Nanobody designs against a Terriglobia antitoxin Xre/MbcA/ParS-like toxin-binding domain-containing protein

Target sequence: MATTPSNREFETIPPGRFITLSVRAGEVFANHQKALGWLQTPNPSLSGRTPLEATATEEGFQEADEVLTRIEFGVLG

Starting nanobody: EVQLVESGGGVVQPGGSLRLSCVASRIGYRLDIVAWYRQTPGNQRDWLATIIFDSLIIYADSVKGRFTVSRDNAKNTVYLQMNSLRPEDTALYYCRDLTRDYWGQGTLVTVSS

Predicted complex (target, then binder):
């Protein structure tokens, strides 16, 4: 699965939305394979975008992060 | 405090290969998202590649096809395999942990005839 972000996200020191979401997914799933699977899988809650594709905009990032929050707590609550 | 430690640098002839390694100084600190950079004197640090978790790898166009990133999870080590080296690849090479923004001190690669 190719990511849509350009390599410019990595050309400076601070990581962008793409890396931030990846770190959060790793924390929520506590399993690299599950996190990678989620990050690269089209998601109905994101209008068919993958979570990584959603990070192209701030709004999409916030939507993807909300999905992670629901995964983390919604099944339990 | 965690530091990253690069190793494997050295002197190699044009067309040669080297494999660099990146480890964390603290036992138990997992290297989840790691990027490689290089720097020549008087220039900004150039990004080369990033590995996210086990298998999502993104390369800069300048090194695609010549450099390969991999990891060995059992050793908690990230590698940069550099092939078909050219004199312009001479630089100080760094790894960076993108989770916590930790850097290494760098390992020198010199490509000379």
């Amino acid at each position: 699965m190719a990511t849509t972000p350009s390599n410019r996200e990595f050309e400076t020191i601070p990581p962008g939305r793409f890396i931030t979401l990846s770190v959060r997914a790793g924390e929520v799933f506590a399993n690299h394979q599950k996190a990678l699977g989620w990050l690269q899988t089209p998601n109905p809650s994101l209008s068919g975008r993958t979570p990584l594709e959603a990070t192209a905009t701030e709004e999409g990032f916030q939507e993807a992060d909300e999905v992670l929050t629901r995964i983390e707590f919604g099944v339990l609550g | 405090e965690v530091q990253l430690v690069e190793s494997g640098g050295g002197v190699v002839q044009p067309g040669g290969s080297l494999r660099l390694s990146c480890v964390a100084s603290r036992i138990g600190y997992r290297l989840d998202i790691v990027a490689w950079y290089r720097q020549t004197p008087g220039n900004q640090r150039d990004w080369l590649a990033t590995i996210i978790f086990d298998s999502l790898i993104i390369y800069a166009d300048s090194v695609k096809g010549r450099f390969t990133v991999s990891r060995d999870n059992a050793k908690n080590t990230v590698y940069l395999q550099m092939n078909s080296l050219r004199p312009e690849d001479t630089a100080l090479y760094y790894c960076r942990d993108l989770t916590r923004d930790y850097w290494g001190q760098g390992t020198l690669v010199t490509v000379s005839s």

The starting site was helical and largely hydrophobic. From the binder's CDR2, I52 lay against target F18 and I19, F53 against target H32 and L36, L56 against target L36, and I58 against target F18. In CDR1, D32 hydrogen-bonded to target H32 and I33 covered target S22 and V23, while L98 in CDR3 met target I19.

Residues belong to the binder unless marked as the target's, and numbering is sequential along each chain. All structures and binding outcomes here are predictions, with no experimental measurements behind them.

Design 1. Changing I to L at position 58 and R to Y at position 96 reduced predicted binding. I58 had rested on target F18, and R96 in CDR3 had grazed the target loop from T12 to P15. The variant could not be placed reliably, leaving no new contacts to explain the loss.

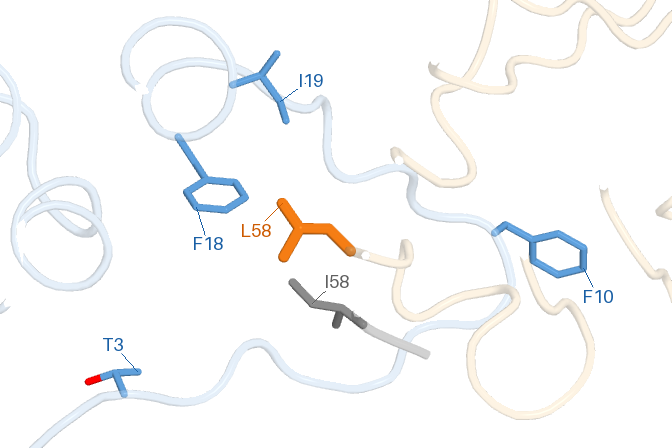
I to L at position 58 near target F10, F18 and I19, with the old side chain gray, the new one orange and target residues blue. These views use one predicted model apiece and draw its polar contacts as dashes; the text counts only contacts that most of the models share.

Design 2. With F to S at position 53 and S to P at position 55, predicted binding was greatly reduced, and no dependable pose emerged. Serine probably could not replace the ring against target H32 and L36, while proline may have distorted CDR2 where S55 had brushed target L36.

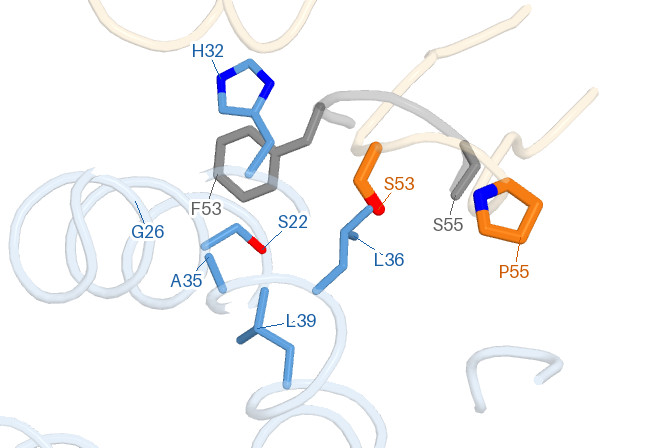
The changes at positions 53 and 55, overlaid on the earlier pose near target H32 and L36.

Design 3. Predicted binding was sharply reduced by F to I at position 53 and L to G at position 56. Both original side chains had leaned on target L36. The new pose was uncertain, but shrinking both plausibly stripped away much of the hydrophobic cover for that leucine.

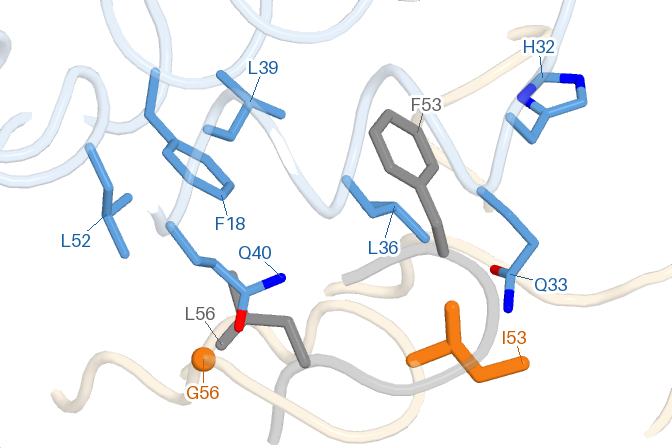
The changes at positions 53 and 56 beside target H32, L36 and Q40.

Design 4. This design combined F to S at position 53, L to H at position 56 and R to T at position 96, and predicted binding was much reduced. No clear binding mode was found. The more polar residues at 53 and 56 were probably poor partners for target L36.

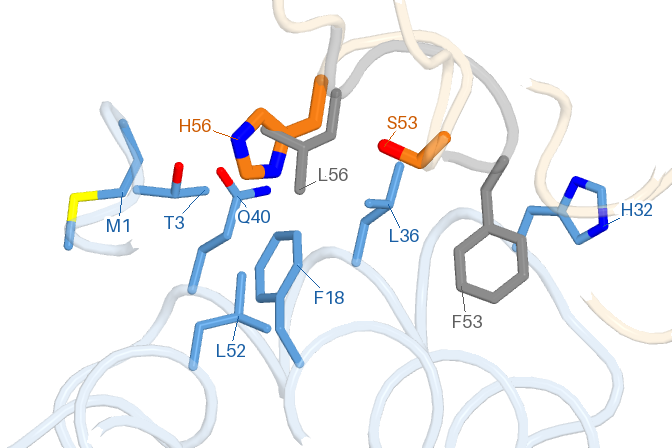
The changes at positions 53 and 56, set on the earlier pose near target F18, H32 and L36.

Design 5. Changing D to F at position 32 and I to F at position 33 strongly reduced predicted binding. Phenylalanine cannot make the hydrogen bond D32 had with target H32, and adjacent rings may have crowded target S22 and V23, although there was no trustworthy pose to check.

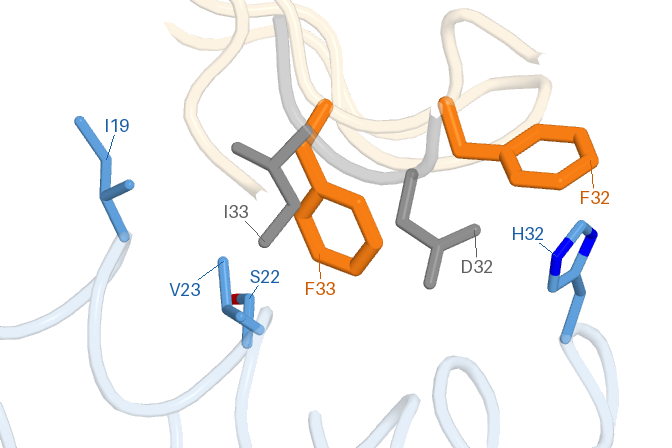
Phenylalanines introduced at positions 32 and 33, with target S22, V23 and H32.

Design 6. Predicted binding was improved by D to E at position 54, I to F at position 58 and T to V at position 99. D54 had only skimmed target Q33 and L36, whereas the longer E54 hydrogen-bonded to target H32. F58 kept the contact with target F18 and extended to target L52, a nonpolar pair well suited to an aromatic ring. V99, like the threonine, hardly reached target V23, and L56 gained contact with target Q40. The contacts suggest E54 and F58 as contributors, though neither was tested alone. All three changes were carried forward.

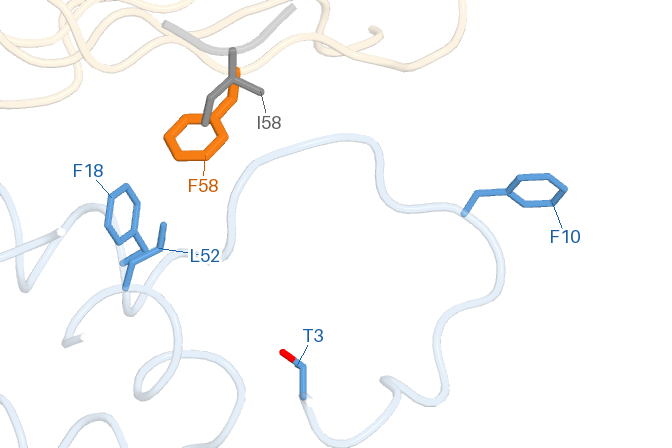
I to F at position 58 among target F10, F18 and L52.

Design 7. Relative to design 6, E to P at position 54 and V to W at position 99 greatly reduced predicted binding. The pose was unresolved. Proline removed the side chain that had bonded to target H32, and tryptophan may have been too bulky beside target V23.

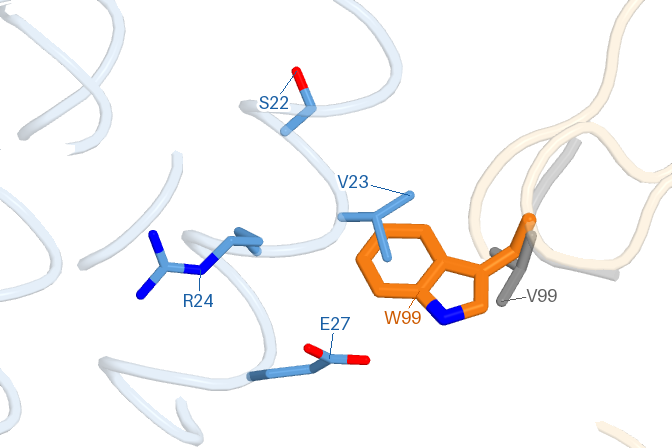
V to W at position 99, overlaid on the earlier pose near target V23, R24 and E27.

Design 8. After I to L at position 52 and L to Y at position 56, predicted binding was heavily reduced. Both original residues had touched target F18, with L56 also reaching target L36 and Q40. Altered branching and added bulk perhaps spoiled this fit, but the variant had no reliable placement.

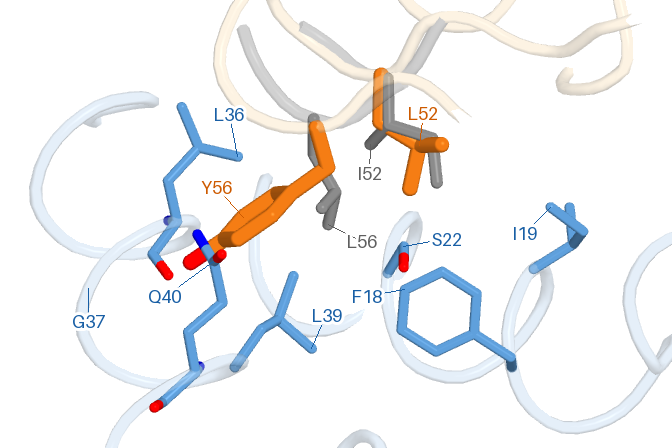
The changes at positions 52 and 56, set on the earlier pose beside target F18, L36 and Q40.

Design 9. The changes were I to L at position 33, I to E at position 57 and F to H at position 58, and predicted binding was severely reduced. I33 had covered target S22 and V23, while I57 had no lasting contact. Histidine may have been too polar for target F18 and L52, but without a settled pose the cause stayed open.

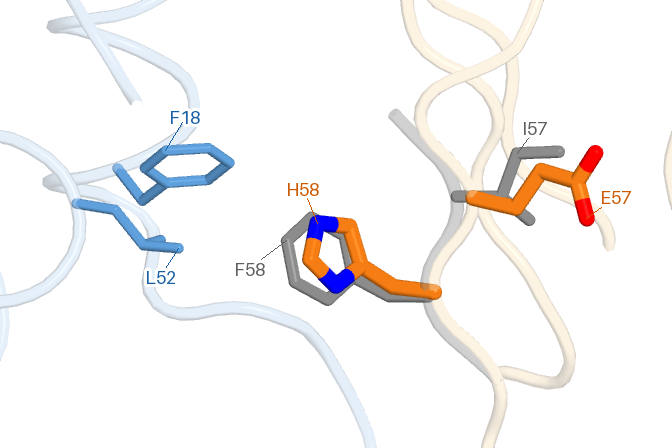
The changes at positions 57 and 58, superimposed on the earlier pose near target F18 and L52.

Design 10. Changing D to N at position 32 and F to L at position 53 greatly reduced predicted binding. Both original residues had lain against target H32, and the variant found no convincing pose. Leucine is still hydrophobic, so the flat ring may have mattered, as may the lost negative charge.

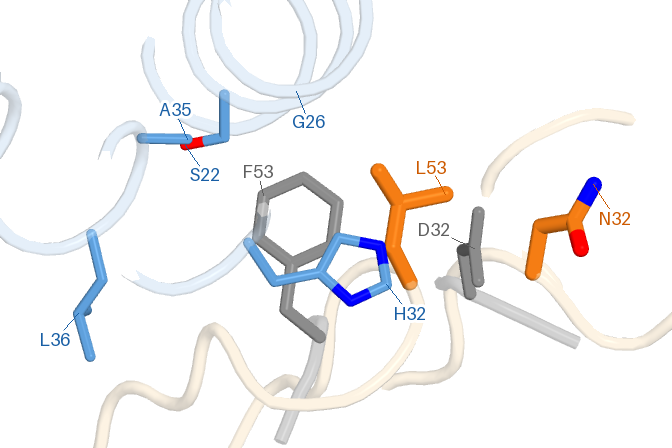
The changes at positions 32 and 53 near target S22, H32 and L36.

Design 11. Predicted binding was reduced with T to W at position 50 and F to W at position 58. T50 had grazed target P14 and I19, whereas W50 pressed against target M1, I13, P15 and I19. D32 also bonded to target H32, and L56 reached target L52. However, W58 lost target L52 and kept only a faint touch on target F18, which may have outweighed those gains.

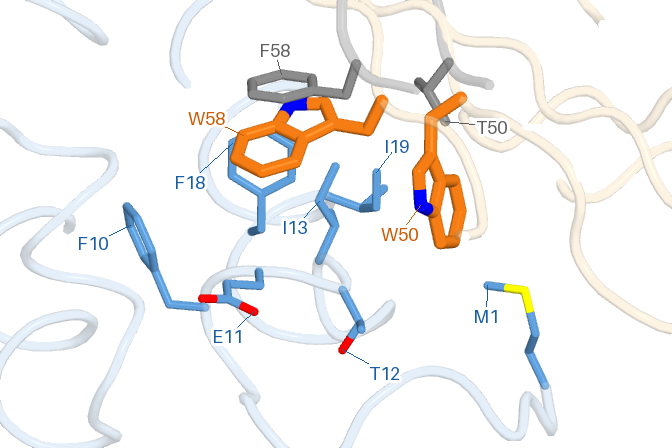
Tryptophans introduced at positions 50 and 58, with target M1, I13, F18 and I19.

Design 12. Pairing D to L at position 32 with F to G at position 53 left predicted binding much reduced. The complex could not be modelled with confidence. Glycine offered no side chain to target H32 and L36, and probably loosened CDR2 as well.

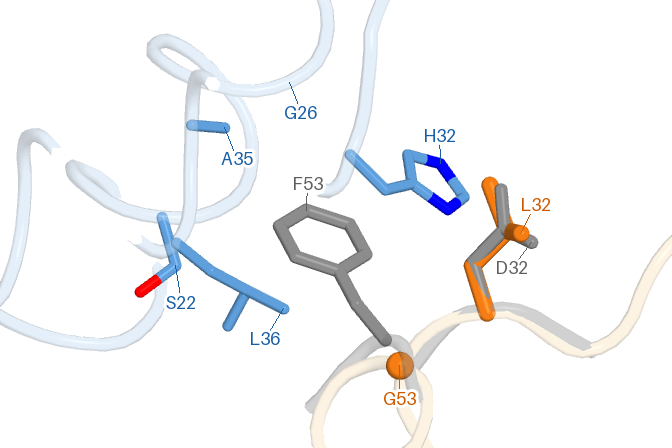
The changes at positions 32 and 53, overlaid on the earlier pose beside target H32 and L36.

Design 13. Predicted binding was sharply reduced by I to V at position 33 and F to M at position 58. The shorter V33 lost its hold on target S22 and V23, and M58 kept target F18 but not L52. The binder shifted, gaining hydrogen bonds from D32 to target H32 and from Y37 to the backbone of target I13. These apparently did not offset the thinner packing.

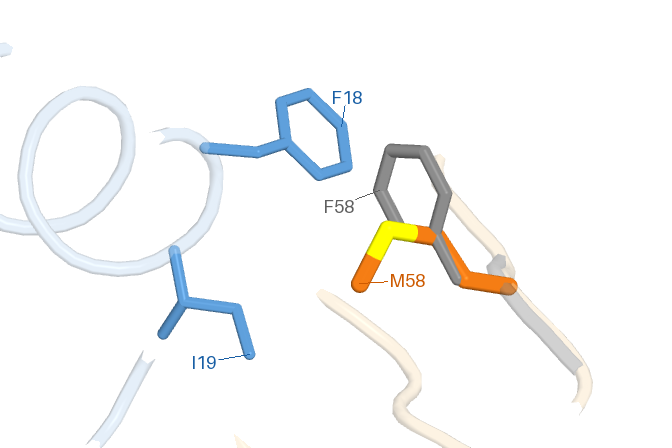
F to M at position 58 near target F18 and I19, with the old binder laid onto the new pose.

Design 14. With L to Y at position 56 and L to F at position 98, predicted binding was greatly reduced. In a shifted pose, Y56 retained the leucine's partners, added target L52 and hydrogen-bonded to target Q40, while F98 stayed on target I19. These contacts did not explain the loss.

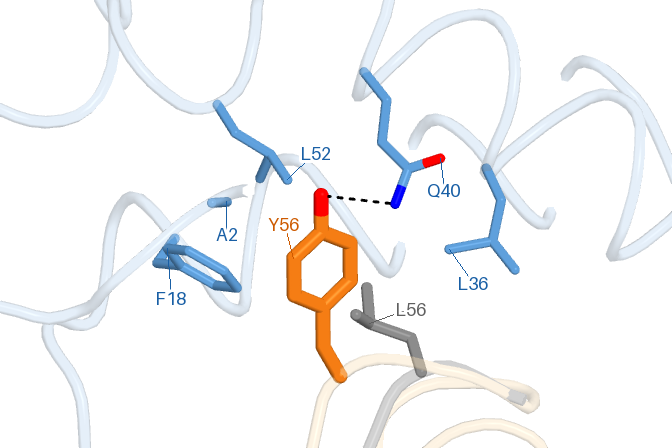
L to Y at position 56 among target F18, L36, Q40 and L52.

Design 15. Changing I to L at position 33 and L to F at position 98 strongly reduced predicted binding. Position 33 still met target S22 and V23, and position 98 still met target I19. The binder moved, however, and L56 lost target Q40 while D32 bonded to target H32. The new shapes may have seated the whole interface less well.

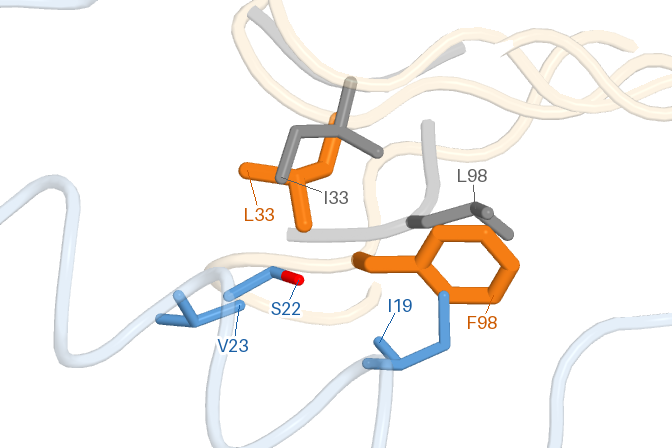
The changes at positions 33 and 98 beside target I19, S22 and V23.

Design 16. Changing R to K at position 30 and L to D at position 98 improved predicted binding over design 6. Neither residue at position 30 made steady contact, and D98 largely let go of target I19. As the pose shifted, T50 settled on target P14 and V99 on target V23, while D32 left target H32. A smaller residue at 98 may have allowed this reseating, though it was not tested alone. This became the best design so far.

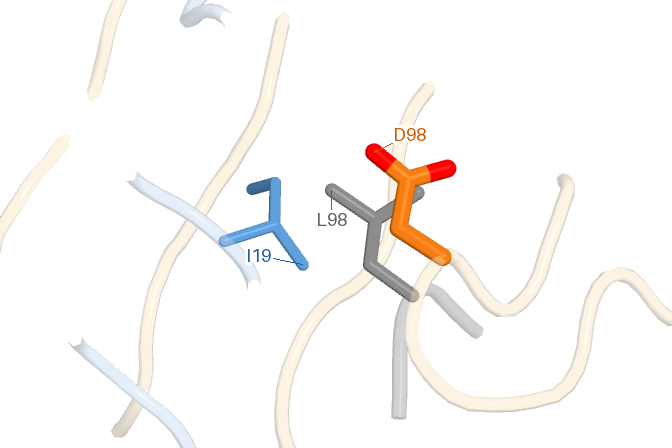
L to D at position 98 beside target I19.

Design 17. Against design 16, predicted binding was severely reduced by F to H at position 53, Y to N at position 59 and V to I at position 99. F53 had spanned target S22, H32 and L36, Y59 had met target E9, and V99 target V23. No firm pose remained. Histidine may have been too polar a ring, but the other changes could also have been responsible.

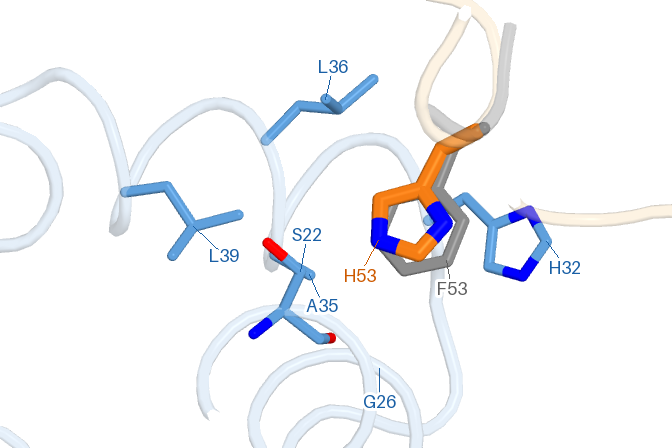
F to H at position 53, set on the earlier pose near target S22, H32 and L36.

Design 18. With Y to S at position 59 and R to D at position 100, predicted binding was improved. Y59 had leaned on target E9, whereas S59 formed a backbone-to-backbone hydrogen bond with target F10, which L56 now touched too. The smaller side chain plausibly let the main chains approach. Position 100 had no stable contact before or after, so its role was unclear. Both changes were kept.

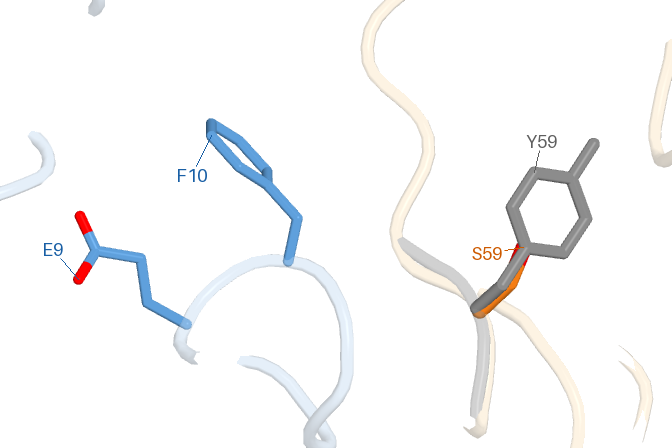
Y to S at position 59 beside target E9 and F10.

Design 19. Changing I to Y at position 57 and F to W at position 58 greatly reduced predicted binding relative to design 18. Position 57 remained peripheral. W58 kept target F10, P14 and F18 and gained target P5, but lost target E9 and L52. The binder shifted, breaking contacts of W47 with target E11, F53 with target S22 and L56 with target F10. Despite gains by I52 and L56 elsewhere, the larger rings may have displaced a better arrangement.

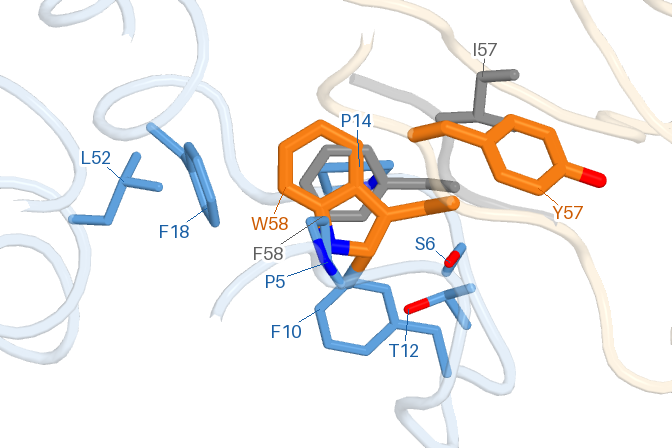
The changes at positions 57 and 58 among target P5, F10, P14, F18 and L52.

Design 18 was the best overall, with predicted binding greatly improved over the start. It carried K30, E54, F58, S59, D98, V99 and D100.

Final sequence: EVQLVESGGGVVQPGGSLRLSCVASRIGYKLDIVAWYRQTPGNQRDWLATIIFESLIFSADSVKGRFTVSRDNAKNTVYLQMNSLRPEDTALYYCRDDVDDYWGQGTLVTVSS

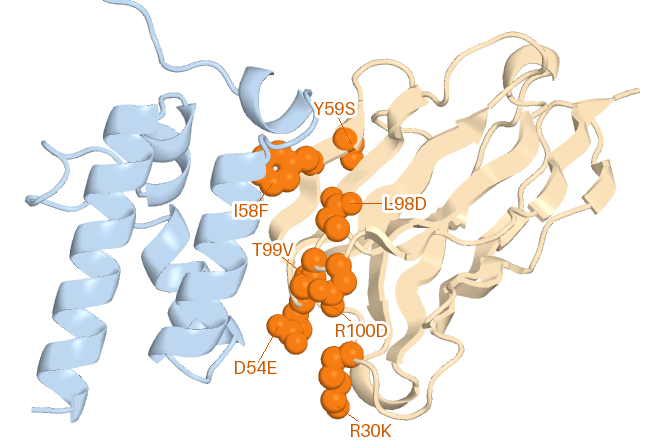
The whole final complex, with the target pale blue, the binder pale orange and side chains that differ from the start as orange spheres.

The predictions favored an interface carried by a closely fitted, hydrophobic CDR2. That meant phenylalanine at 53 against target S22, H32 and L36, and phenylalanine at 58 among target F10, P14, F18 and L52. Medium aliphatic side chains completed the patch, with I52 on target F18 and L56 spanning target F10, F18, L36 and Q40. At the edges, they favored a glutamate at 54 long enough to bond to target H32 and a small residue at 59 whose backbone paired with target F10. Support came from I33 on target I19, V99 on target V23, framework W47 along target E11 to P14, and a salt bridge from K64 to target E11, although D61 put a like charge nearby.

The predictions disfavored designs that replaced F53, L56 or I33, exchanged F58 for tryptophan, histidine or methionine, or put phenylalanine at 98. Because changes always came in combination, these preferences are inferences. Overall, they favored preserving the fit around target F18 and L36 over adding bulk to gain contacts.